User: How can a minibinder grip a site that combines a strand edge, which needs backbone hydrogen bonds, with greasy side chains that need covering? The target is a Brachyspira glycosyltransferase, possibly just one domain.

Target: MNKVMNICLISDNKFVEYIATLIVSILKNSSENDNFCFHIIEDGIIEENKNKLLMLKEIKDFEIKFYKPNYDNVEKYKKMAGNIQKKW

Starting binder: MPLRVRRYRLRDSNGEPFSVYSVQVGNNIVLGPAPPDASDSEVALRLALIILNMIEAGVIDIDPDDVDVDELEEEVEEEVEEEN

Expert: The binder pairs its third strand with target Asn6 and Cys8 and lays its first helix across the neighbouring hydrophobic surface. All structures and outcomes here are computed, not measured. Each mutant is built from, and compared with, the incumbent, the best design so far.

User: What happens to binding with Val69 to Tyr and Leu72 to Trp?

Expert: In the binder's second helix, Val69 meets target Asn83, Ile84 and Lys87, while Leu72 grazes Lys87 and Trp88. Predicted binding stays put. Trp72 rests against target Trp88, but Tyr69 loses Ile84, perhaps an even trade.

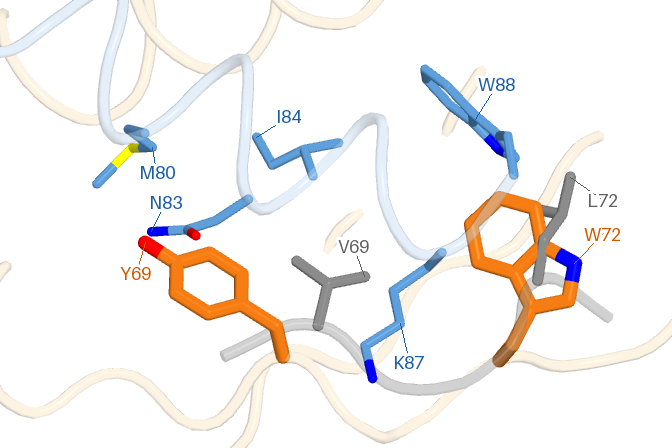
Val69 to Tyr and Leu72 to Trp near target Lys87 and Trp88, with old side chains gray, new ones orange and target residues blue. Dashes in these pictures mark polar contacts in a single prediction; a bond that most other predictions lack is treated as absent in the text.

User: Do Asp12 to Phe and Glu71 to Arg reduce affinity?

Expert: First-strand Asp12 brushes target Thr21, and Glu71 has no stable contact. No, predicted affinity seems steady. Phe12 covers target Tyr18 and Thr21, apparently to little benefit, and Arg71 scarcely reaches the target.

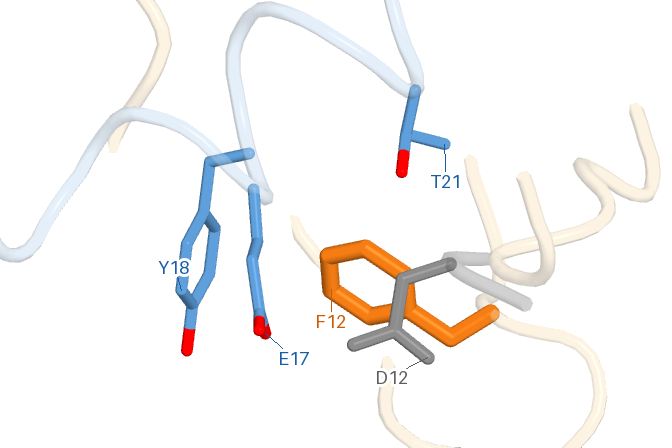
Asp12 to Phe beside target Glu17, Tyr18 and Thr21.

User: Does the binder attach better after Leu10 to Phe, Ile50 to Phe and Asp70 to Glu?

Expert: First-helix Ile50 nestles against target Cys8, Leu9, Ile10 and Ile41; Leu10 and Asp70 skim target Leu22 and Lys87, respectively. No, it is predicted to attach far less well. No reliable pose emerges. A ring at 50 may overcrowd the target's sheet, though that substitution isn't isolated.

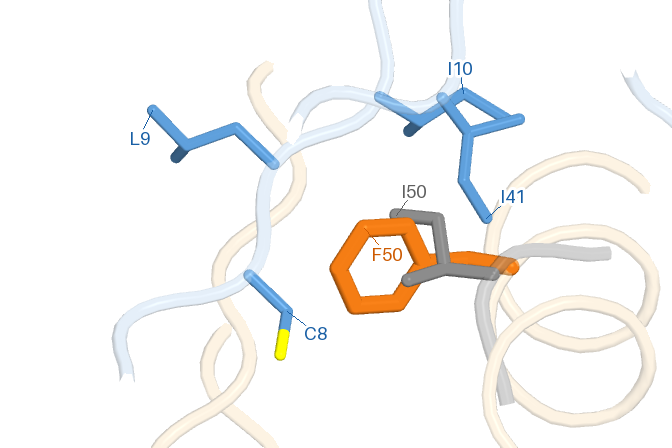
Ile50 to Phe among target Cys8, Leu9, Ile10 and Ile41.

User: Does the mutant with Ser13 to Ala, Met54 to Lys and Val80 to Ile outperform the incumbent?

Expert: First-helix Met54 sits among target Cys8, His39, Ile41 and Tyr67. Ser13 grazes target Thr21, and Val80 touches Thr21 and Ser25. No, it underperforms greatly in the prediction, with no dependable placement. Burying lysine's charge is the likeliest cause.

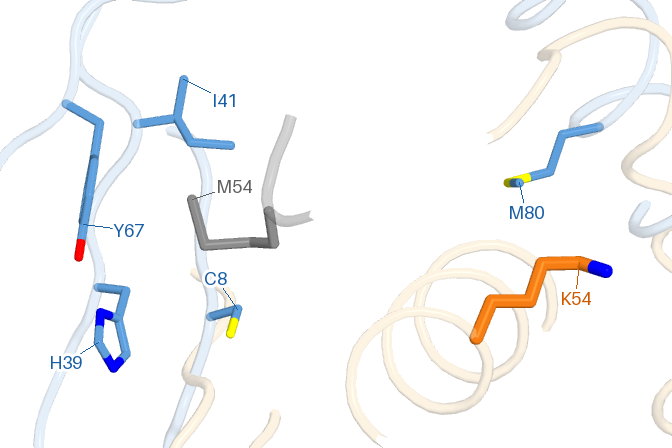
Met54 to Lys, overlaid on the earlier pose, near target Cys8, His39, Ile41 and Tyr67.

User: Classify the effect on binding of Ile29 to Thr, Asp40 to Tyr and Pro64 to Ile.

Expert: Ile29, on the pairing strand, touches target Met5 and Ile7; Asp40 meets target Gln85 and Trp88; Pro64 brushes target Met80. Predicted binding is essentially unchanged. Thr29 loses its packing but keeps the backbone hydrogen bonds, which may matter more. Tyr40 retains target Trp88, and Ile64 reaches Lys76 and Met80.

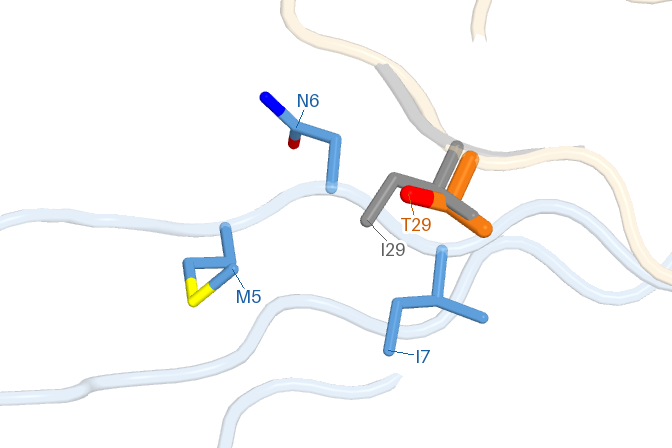
Ile29 to Thr opposite target Met5, Asn6 and Ile7.

User: What happens with Asp12 to His and Val69 to Tyr?

Expert: Asp12 still skims target Thr21, and Val69 meets Asn83, Ile84 and Lys87. Binding is expected to stay put. His12 contacts target Glu17 and Tyr18, while Tyr69 adds target Met80 but loses its backbone hydrogen bond to Lys87. Extra aromatic contact here seems to buy little.

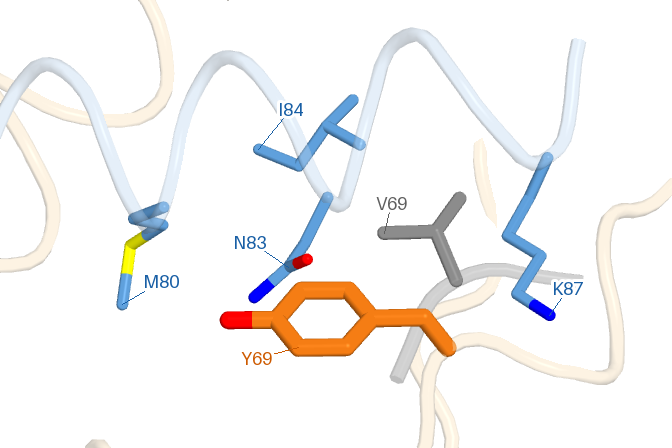
Val69 to Tyr beside target Met80, Asn83, Ile84 and Lys87.

User: Do Asp70 to Glu and Glu73 to Ile reduce affinity?

Expert: On the second helix, Asp70 grazes target Lys87, and Glu73 has no lasting contact. No, predicted affinity seems to increase greatly, and both substitutions carry forward. The pose shifts: Glu70 meets target Met80, and binder Leu45, Arg46 and Leu49 gain target Ile84, Trp88 and Val74, respectively. Ile73 stays off the interface. Reseating the first helix may be the benefit, but the contacts don't explain what triggers it.

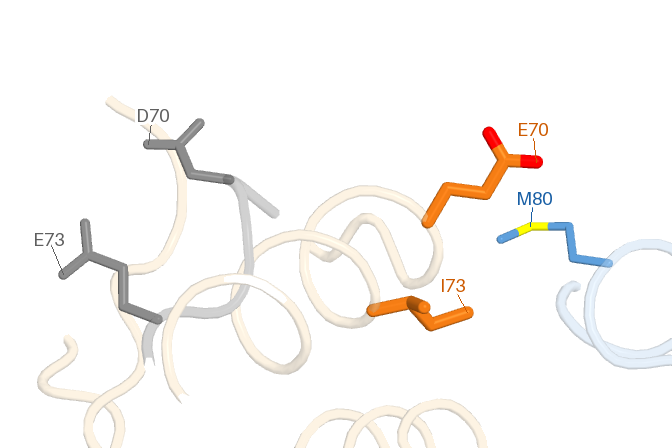
Asp70 to Glu and Glu73 to Ile with target Met80, the earlier binder overlaid on the mutant's pose.

User: Does it attach better after Asn28 to Tyr, Ala38 to Gln and Val69 to Ile?

Expert: Asn28 hydrogen-bonds to target Asn6, Ala38 lies clear, and Val69 now touches target Tyr77. No, it is modelled as attaching less well. Tyr28 and Ile69 add packing against target Cys8 and Met80, while Gln38 adds none. Losing the Asn6 hydrogen bond may contribute, as may binder Asp12 approaching the like-charged target Glu17.

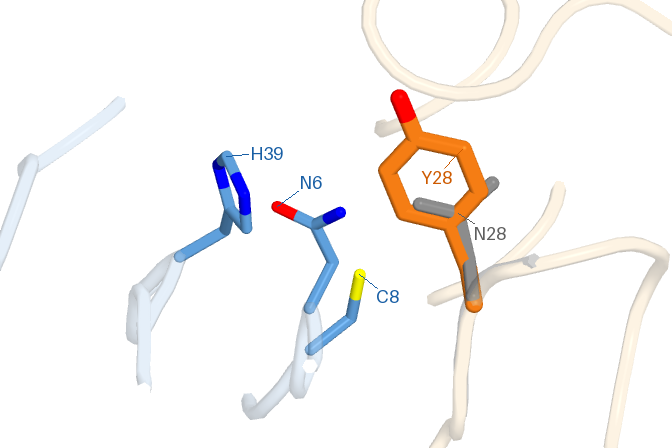
Asn28 to Tyr near target Asn6, Cys8 and His39.

User: Does Ile29 to Leu with Val59 to Asn outperform the incumbent?

Expert: Ile29 pairs with the target strand and touches its Ile7; loop residue Val59 covers target His39 and Tyr67. No, it is predicted to underperform badly, without a trustworthy pose. Since threonine was tolerated at 29, I suspect polar Asn59, although leucine also lacks the strand-favoring beta branch of isoleucine and threonine.

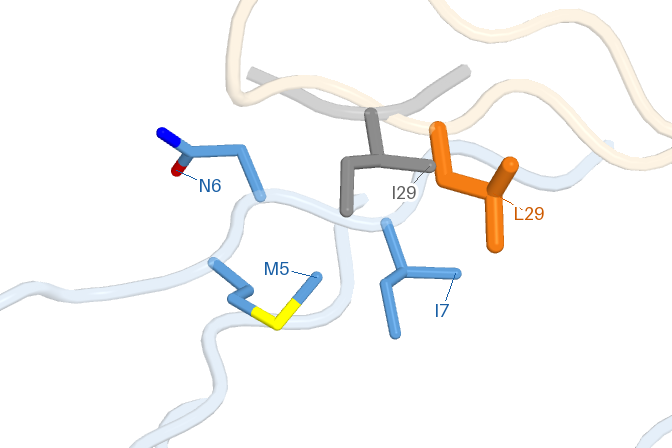
Ile29 to Leu opposite target Met5, Asn6 and Ile7.

User: Classify Pro33 to Glu with Val67 to Ala.

Expert: Third-strand Pro33 has no steady partner, and loop residue Val67 brushes target Tyr77. Computed binding is sharply decreased. Glu33 meets target Tyr18, Ala67 loses touch, and the pose shifts, undoing the recent gains of binder Leu45, Arg46 and Leu49. That reversal plausibly explains the drop.

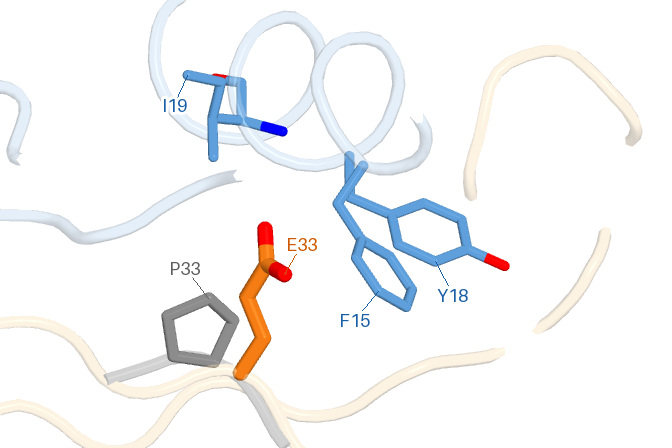
Pro33 to Glu near target Phe15, Tyr18 and Ile19.

User: What happens with Asn53 to Val, Glu56 to Asn and Pro64 to Tyr?

Expert: First-helix Asn53 touches target Ile41 and hydrogen-bonds to the backbone of target Asn70, a residue Glu56 also bonds to. Pro64 is unengaged. Predicted binding decreases. Val53 meets target Ile41, Pro69 and Tyr71, Asn56 bonds to the target backbone, and Tyr64 makes only glancing contact. Valine's lost hydrogen bond and poor fit to helices may together be costly.

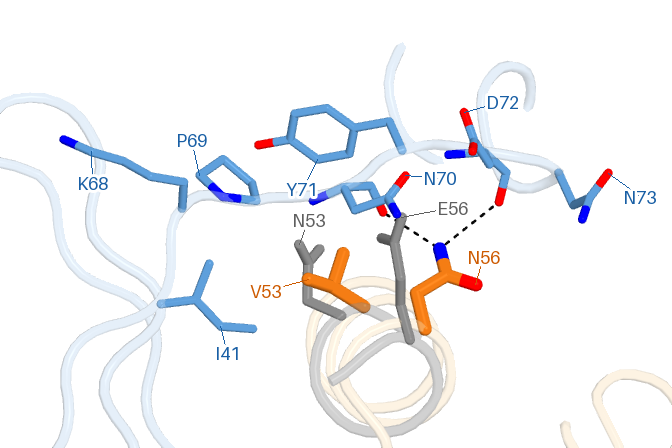
Asn53 to Val and Glu56 to Asn near target Ile41, Asn70 and Asp72.

User: Do Asn53 to Ser and Glu70 to Val reduce affinity?

Expert: Asn53 holds target Ile41 and Asn70, and Glu70 rests on target Met80. Yes, predicted affinity seems to decrease. Ser53 keeps only Ile41, Val70 disengages, and the pose shifts. Serine may be too short to bridge the target's sheet and loop.

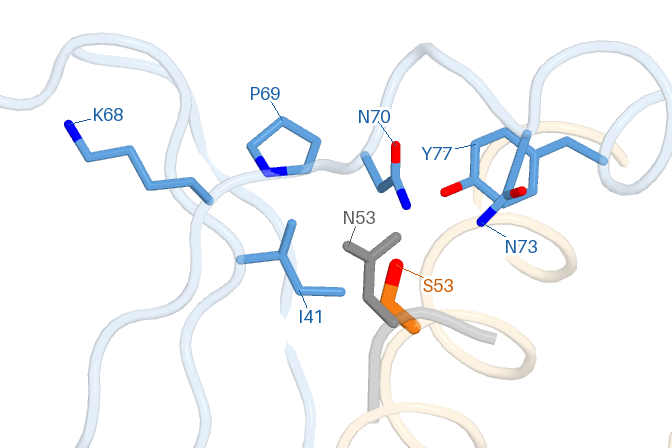
Asn53 to Ser near target Ile41 and Asn70.

User: Does it attach better after Arg46 to Tyr and Asn53 to Leu?

Expert: Arg46 lies against target Ile10 and Trp88, and Asn53 against Ile41 and Asn70. No, predicted attachment is about as before. In a shifted pose, Tyr46 hydrogen-bonds to target Gln85, while Leu53 covers target Ile41 and Pro69 through Tyr71. These gains may offset the missing Asn53 hydrogen bond.

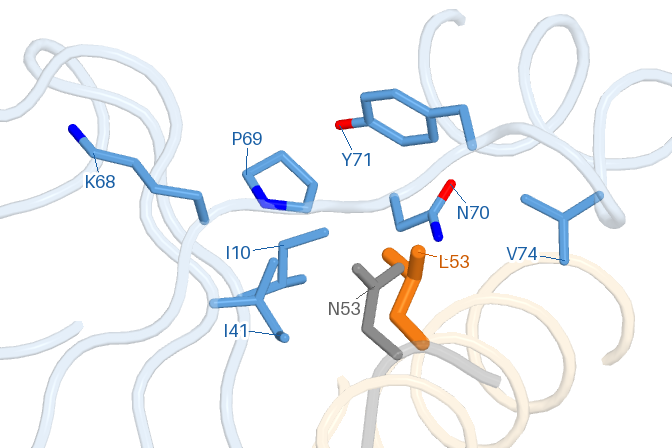
Asn53 to Leu among target Ile41, Pro69, Asn70 and Tyr71.

User: Does the mutant with Ile29 to Gln, Ser41 to Phe and Met54 to Glu outperform the incumbent?

Expert: Ile29 touches target Ile7, Ser41 skims target Ile84, and Met54 covers the patch around target Ile41 and Tyr67. No, its computed binding falls far short, and no credible pose forms. As with lysine, buried charge at 54 is a likely cause, though the other substitutions could contribute.

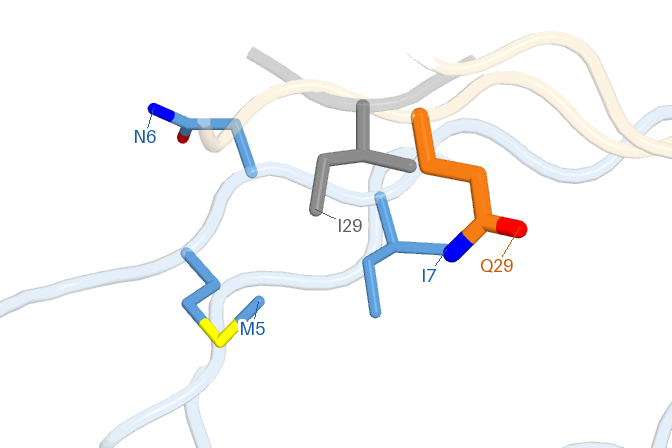
Ile29 to Gln opposite target Met5, Asn6 and Ile7.

User: Classify Asp12 to Asn, Leu31 to Ala and Glu70 to Asp.

Expert: Asp12 touches target Tyr18, third-strand Leu31 covers target Ile7, Leu9 and Leu22, and Glu70 meets target Met80. Predicted binding is about unchanged. All three positions lose packing, but Ala31 keeps its backbone bond to target Cys8, and binder Leu10 takes up Leu22. Strand pairing again seems to matter more than side-chain bulk.

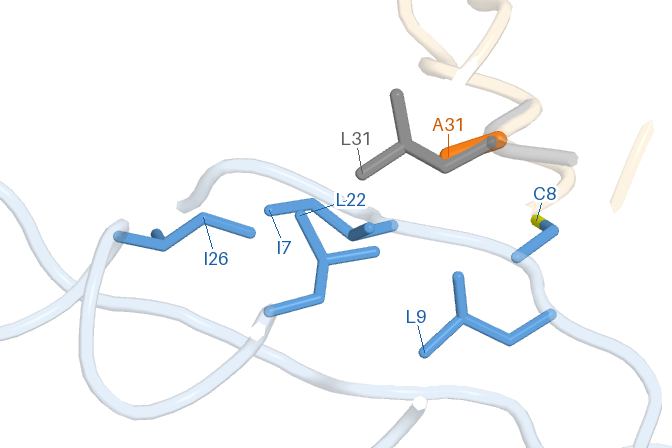
Leu31 to Ala near target Ile7, Cys8, Leu9 and Leu22.

User: What happens with Ser13 to Pro, Glu42 to Arg and Leu45 to Val?

Expert: Ser13 has no stable contact; on the first helix, Glu42 grazes target Lys86, and Leu45 touches Tyr77 and Ile84. Predicted binding increases, and all three carry forward. Arg42 hydrogen-bonds to the backbone of target Ala81, Asn83, Lys87 and Trp88. Val45 adds target Val74, Met80 and Ala81, while Pro13 only brushes Thr21. Arginine probably caps the target helix's exposed carbonyls, and the smaller valine may allow closer seating, but neither effect is isolated.

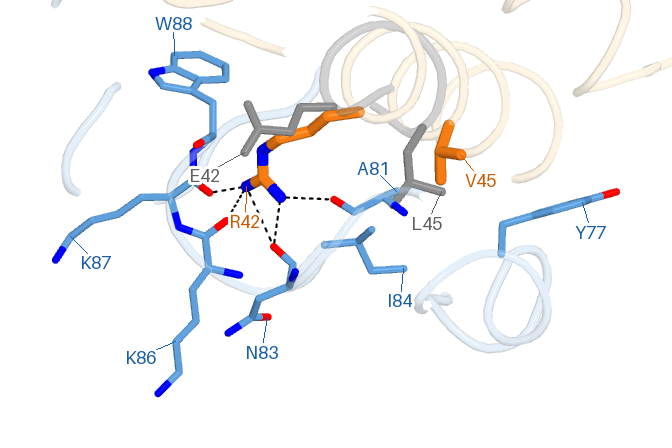
Leu45 to Val and Glu42 to Arg near target Tyr77, Ala81, Ile84 and Trp88.

User: Which design is best overall?

Expert: The incumbent, predicted to bind far better than the start, with a confidently modelled interface. It carries Ser13 to Pro, Glu42 to Arg, Leu45 to Val, Asp70 to Glu and Glu73 to Ile.

Final binder: MPLRVRRYRLRDPNGEPFSVYSVQVGNNIVLGPAPPDASDSRVAVRLALIILNMIEAGVIDIDPDDVDVEELIEEVEEEVEEEN

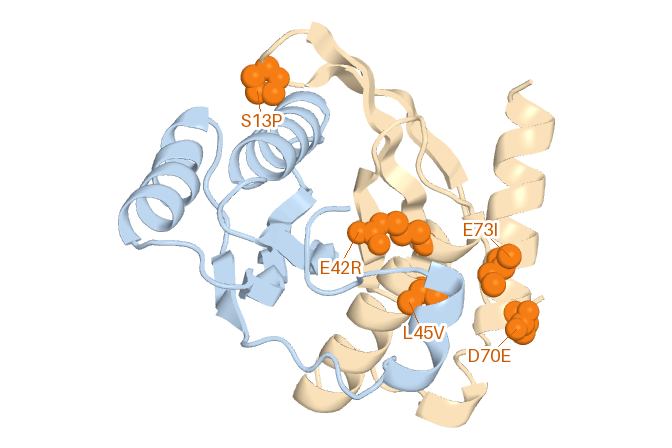
The final complex, with the target pale blue, the binder pale orange and substituted side chains as orange spheres.

User: What does this target want from a binder?

Expert: The predictions favor a strand pairing with target Asn6 and Cys8 through binder positions 29 and 31, where smaller side chains are tolerated. Beside it, they favor a hydrophobic face of binder Val45, Leu49, Ile50 and Met54, extended by Val59. At its edges, binder Arg42 and Asn53 hydrogen-bond to the target backbone, though leucine can serve at 53 alongside Tyr46.

Because substitutions come in groups, the warnings are inferences: avoid charge at binder position 54, a bulky ring at 50, a polar residue at 59, short side chains at 53, and changes that unseat the first helix.